# Mutating a minibinder against Salmonella YdiV

The target is the anti-FlhC(2)FlhD(4) factor YdiV from Salmonella enterica.

Target sequence: MNSQVNILQGIIEKQFIPYIQPVVDAETERLIGGEVLMRWRKSDKEILTPEKFLQEAECTGLIIRMTCDLLEDIMDKMLPLFINKKICYKFHIAININPGLLNNSDFISKCINFMNVFPEKKMILILEITEREKGSIVRMKKKT

Starting binder sequence: MKELLDRVKEESPEKGVKGVEIYEDGDYYIADIPINGNILRIRQRKTRAFRRNPELLLEEILQI

A model of the two together, with the target as the first chain:
């Protein structure tokens, strides 16, 4: 079966889920943020990490939809914590992106909507720029 | 990033991109973009971008 077809079917069946790794301040032991890790749960017994699918998702462009869906899922999970005042302080959520997502209008719209639903001065959405193993290049332009 | 900066201009025409702060923190280059009182942070580890002009790298990412 074609790998692209498998990823797309996984998106349709909502198999790509967020795992949120908590970030705790070592001195206060307070939860101050979370790192979002994408997982592909193909079945109850088969959960794949990104190295098994991320390159294909990036090459096909499906990573854009997958990341947008991930943001919506995180927003739905996190917003009640702020409404219920379980989090009433500055909190951060970090996701990993390739640089190309910064030029995608759908992704940018999702980021802005994410920022707009939280109370002011409470949310830092961190976009961690990553590079793929091969074919992923961040170029520096030299000026003379 | 150009899409992001264009959208910030649309959402906050009075400020435009003037609120963007670019700096270093430990092993990271950071750009903070204020959006409705919250922060959208772009973060890149220096090990990929320690070339001569780190400001140019963030400027390229932010396309400003």

All structures and outcomes here are a model's predictions, untested by experiment.

## Round 1: E to A at position 60

E60, in the binder's second helix, only grazes target R139 and M140. Changing it to alanine is predicted to be neutral, so the starting design remains the incumbent, the best design so far and the basis for the next mutation.

The binder shifts, bringing A60 against target L102 and its L56 against target P99, while its T47 hydrogen-bonds to target E131. These new contacts bring no net advantage.

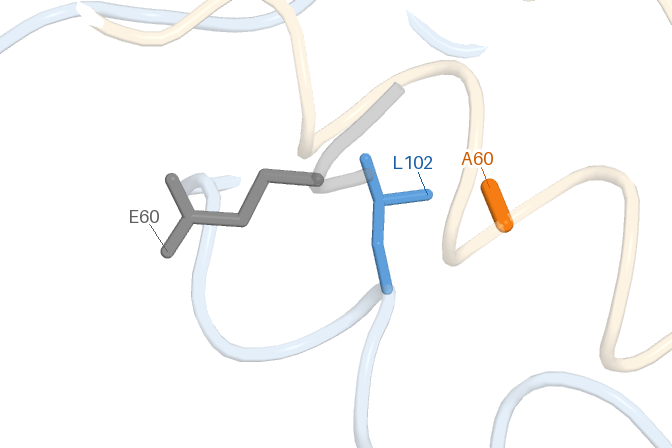
E to A at position 60 near target L102, with the old binder laid onto the new pose (old side chain gray, new orange, target residues blue). Only one of the repeated predictions is pictured each time, with dashes for its possible hydrogen bonds; the discussion ignores those that don't recur across predictions.

## Round 2: N to Q at position 53

Binder N53, in the same helix, makes marginal contact with target M140. With the longer glutamine, predicted affinity falls, and the mutation is dropped. Q53 finds no lasting partner and the binder moves, so the cost may lie in its altered placement.

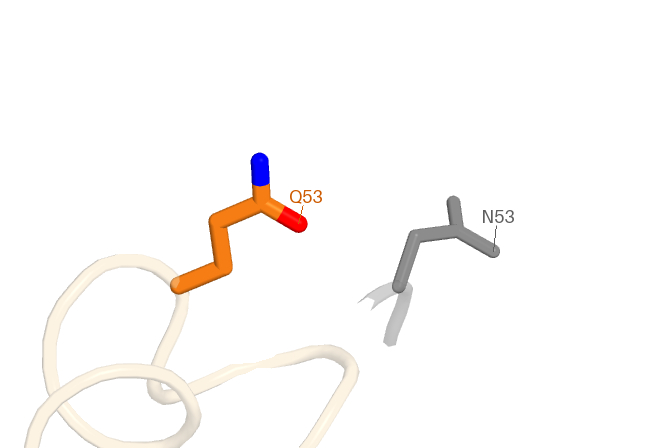
N to Q at position 53, with the old binder superposed on the new pose and no target residue close enough to draw.

## Round 3: I to Y at position 61

Tyrosine replaces binder I61, which lightly brushes target L102. The variant ranks level with the incumbent and is set aside. The pose changes, but the aromatic ring gains no steady hold on the target.

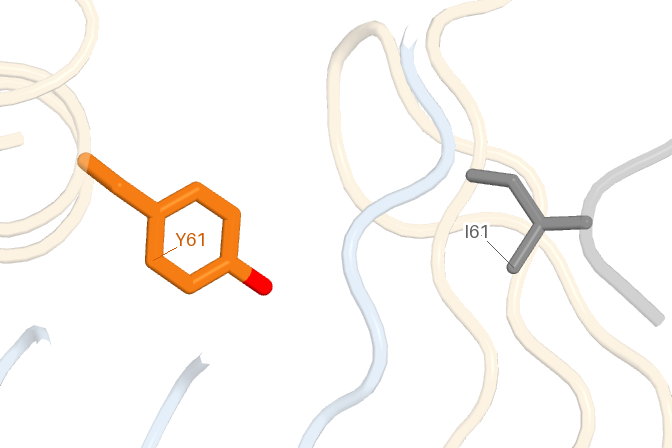
I to Y at position 61, with the old binder overlaid on the new pose and no target residue in drawing range.

## Round 4: E to Y at position 3

E3, in the binder's first helix, rests against target S105. Tyrosine leaves predicted binding about the same, and E3 stays. In a shifted pose, Y3 reaches target N103 as well as S105, but covering these small polar residues apparently adds little.

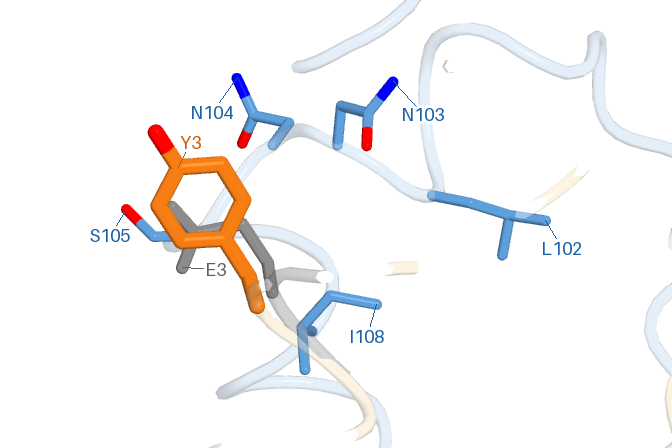
E to Y at position 3, with target L102, N103, N104, S105 and I108.

## Round 5: L to A at position 4

Binder L4 makes a hydrophobic contact with target I108. Trimming it to alanine is predicted to be neutral, and the incumbent stands. The binder resettles with A4 against target L102, perhaps trading one nonpolar contact for another.

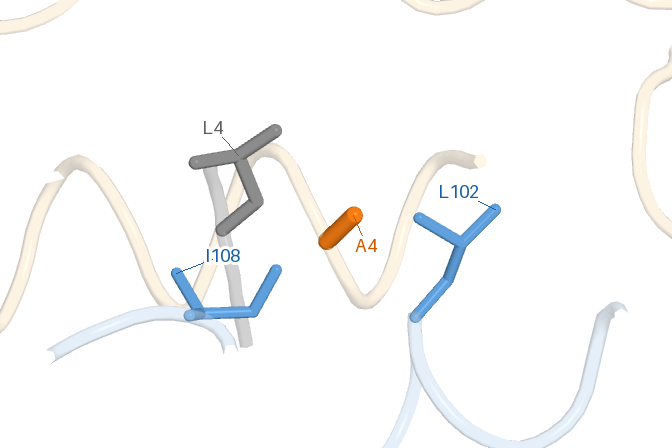
L to A at position 4, beside target L102 and I108.

## Round 6: R to K at position 7

Binder R7 hydrogen-bonds to target S109 and lies against I112. Predicted affinity holds steady with lysine, which is not adopted. K7 keeps both interactions and also touches target I108. A long chain ending in a positive charge seems to serve similarly in either form.

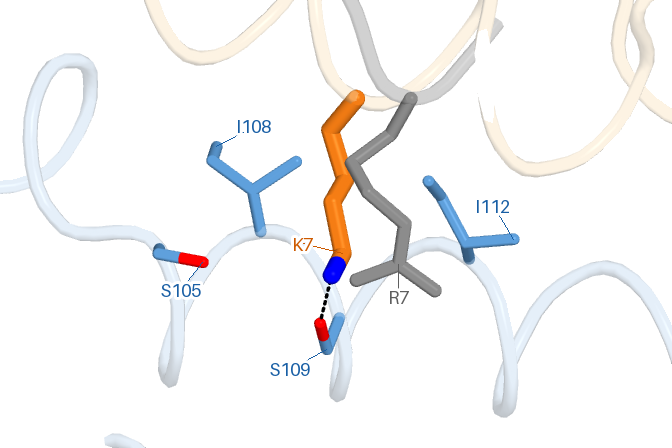
R to K at position 7, among target S105, I108, S109 and I112.

## Round 7: L to E at position 57

Binder L57, on the second helix, leans on target M140. With glutamate there, the design is about as likely to bind, by the model, and leucine is retained. The pose moves and E57 has no consistent target contact, suggesting that the methionine contact contributes little.

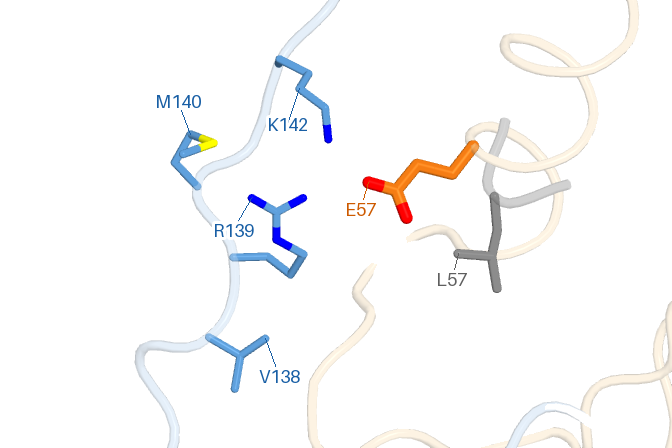
L to E at position 57, with target V138, R139, M140 and K142.

## Round 8: E to T at position 3

Binder E3, which touches target S105, now becomes the shorter threonine. The ranking hardly moves, so the incumbent stays. T3 loses steady contact, while binder T47 meets target E131. Since larger and smaller residues fare alike, position 3 probably matters little.

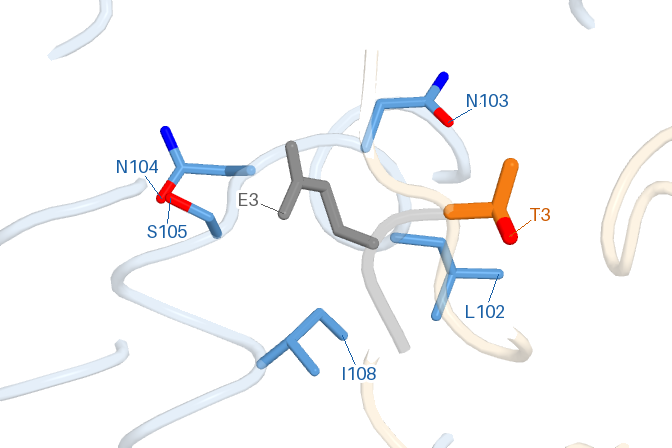
E to T at position 3, with target L102, N103, N104, S105 and I108.

## Round 9: Y to N at position 28

Y28, on the binder's second strand, skims target E128. Asparagine is predicted to be neutral and is not kept. N28 has the same faint contact, as one might expect at the edge of an interface.

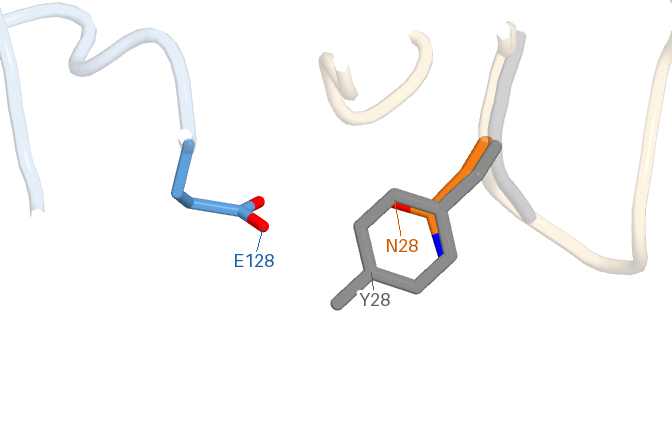
Y to N at position 28, near target E128.

## Round 10: P to V at position 54

P54 sits in the binder's second helix, without any stable target contact. When valine replaces it, predicted affinity rises sharply, and this variant becomes the incumbent.

V54 does not engage the target either, but the pose shifts and its neighbors do. Binder N53 now meets target L102, binder L56 meets target N103, and binder L57 meets target I108. Proline restricts the backbone and lacks the amide hydrogen used in helical hydrogen bonds. Replacing it plausibly lets the second helix settle against this partly hydrophobic patch.

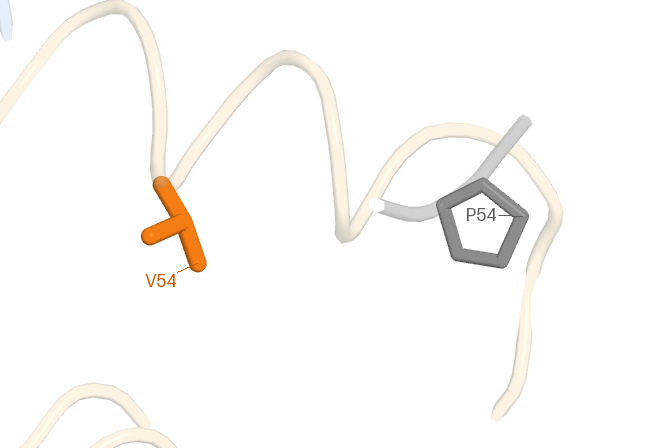
P to V at position 54, with the old binder laid onto the new pose and no target residue near enough to show.

## Round 11: Q to N at position 63

In the incumbent, now carrying V54, Q63 has no regular partner on the target. Shortening it to asparagine leaves predicted binding much the same, and Q63 stays. N63 is also unengaged, and binder L56 loses its contact with target N103 at no evident cost.

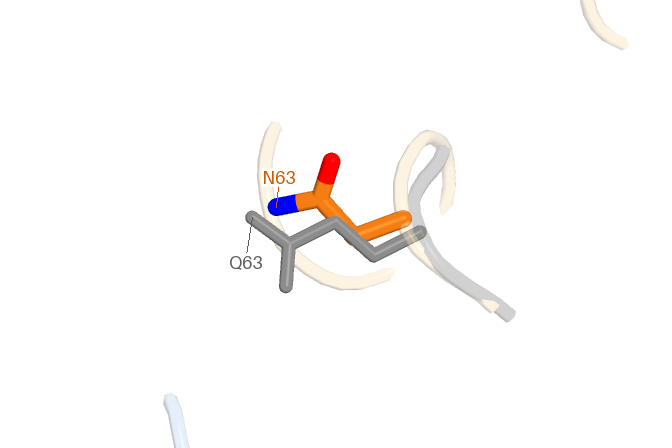
Q to N at position 63, with no target residue close enough to draw.

## Round 12: I to V at position 42

I42, on the binder's third strand, sits against target I129. The valine variant ranks alongside the incumbent without replacing it. V42 preserves the contact, so a slightly smaller branched hydrophobic residue appears sufficient.

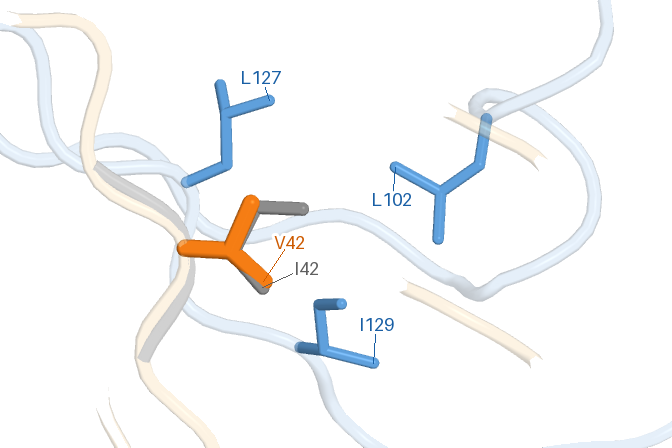
I to V at position 42, with target L102, L127 and I129.

## Round 13: L to I at position 56

Binder L56 contacts target N103. Its isomer isoleucine is predicted to be neutral, and leucine remains. I56 touches target L102 as well as N103, but the extra contact does not translate into a higher rank.

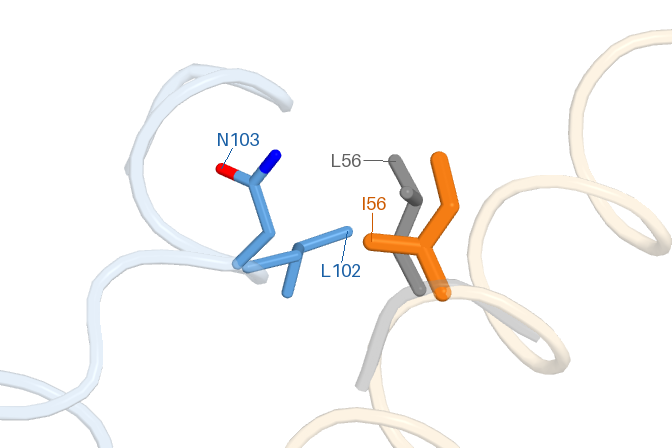
L to I at position 56, beside target L102 and N103.

## Round 14: Q to I at position 44

Q44, on the binder's third strand, lies against target I129 and hydrogen-bonds to E131. With isoleucine, predicted binding is far weaker, and the mutation is rejected.

I44 still touches target I129, but its side chain cannot form the hydrogen bond. Binder N53, L56 and L57 lose the contacts gained in round 10, while binder M1, E3 and L4 return to target N103, S105 and I108, respectively. The glutamine's bond may therefore help hold the arrangement in which the second helix occupies this patch.

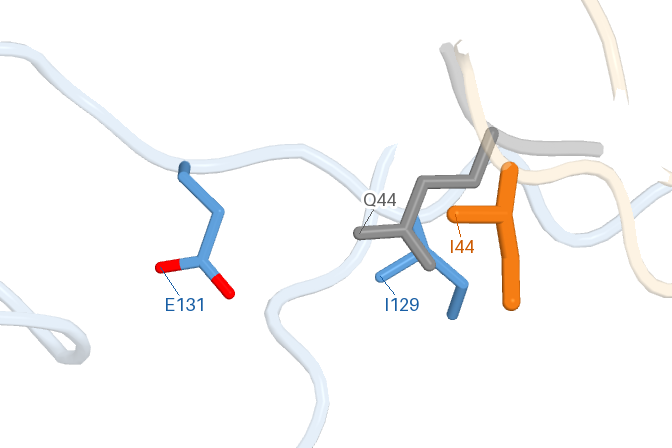
Q to I at position 44, with target I129 and E131.

## Round 15: R to E at position 48

R48 lies in a binder loop and makes no persistent target contact. Reversing its charge has little effect on predicted affinity, so the incumbent is unchanged. E48 likewise finds no partner, and the contact between binder L56 and target N103 again seems dispensable when it lapses.

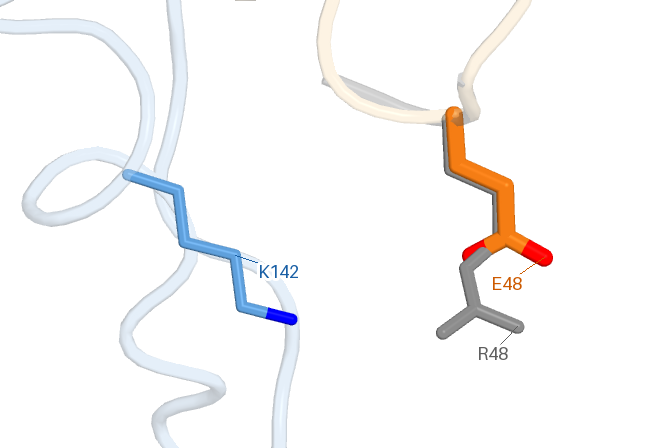
R to E at position 48, near target K142.

## Round 16: E to A at position 60

In the incumbent, E60 lies against target N103, N104, S105 and I108 and hydrogen-bonds to the backbone of S105. Alanine is predicted to be beneficial, and the variant becomes the incumbent.

A60 gives up the hydrogen bond and target N104 but keeps the other contacts. Binder L57 gains target L102 and binder I61 gains target I112, while binder R43 loses target I126. A small, helix-favoring residue probably lets the helix fit more closely and avoids a charge beside target I108. In round 1, E60 was not yet against this patch, which may explain why the same mutation was neutral there.

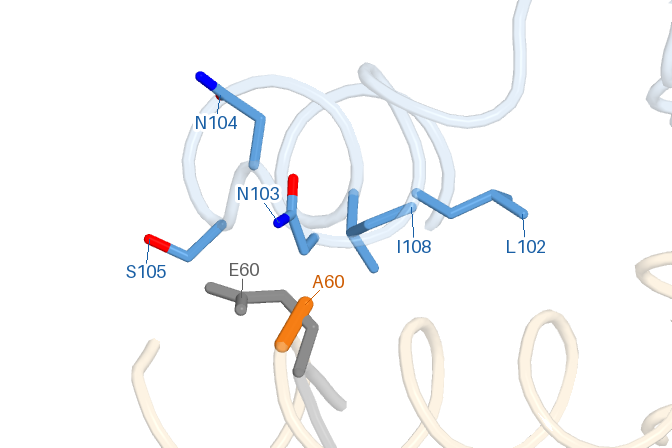
E to A at position 60, with target L102, N103, N104, S105 and I108.

## The resulting design

The best design carries P to V at position 54 and E to A at position 60. It ranks far higher than the start, and its interface is predicted with confidence.

Final binder sequence: MKELLDRVKEESPEKGVKGVEIYEDGDYYIADIPINGNILRIRQRKTRAFRRNVELLLEAILQI

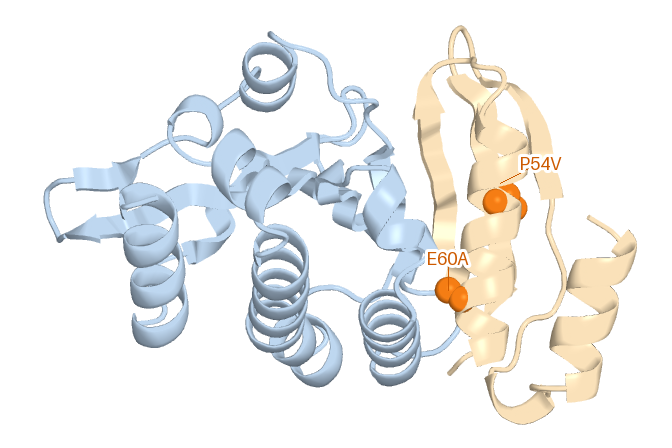
The final complex, with the target pale blue, the binder pale orange and the side chains that differ from the start as orange spheres.

## What YdiV wants from a binder

The predictions favor a binder strand that pairs with the target's own. Binder I39, R41 and R43 make backbone hydrogen bonds along target M123, L125, L127 and I129, and binder R43 forms a salt bridge with target E128. Nearby, binder N38 bonds to the target backbone around M115 to M123, and binder N36 to target N116. These binder residues were never mutated, so their importance is inferred from contacts. On the same strand, position 42 accepts isoleucine or valine, while position 44 favors glutamine, which can hydrogen-bond to target E131.

The model also prefers the binder's second helix against the target surface from L102 to I112, with hydrophobic L57 and I61, a small uncharged residue at 60, and valine over proline at 54. Binder N53, L56 and I64 complete that face. The predictions argue against isoleucine at 44, glutamate at 60 once the helix is seated and, at least in the starting design, glutamine at 53. The mutations tried in the first helix and at peripheral positions offer no predicted gain.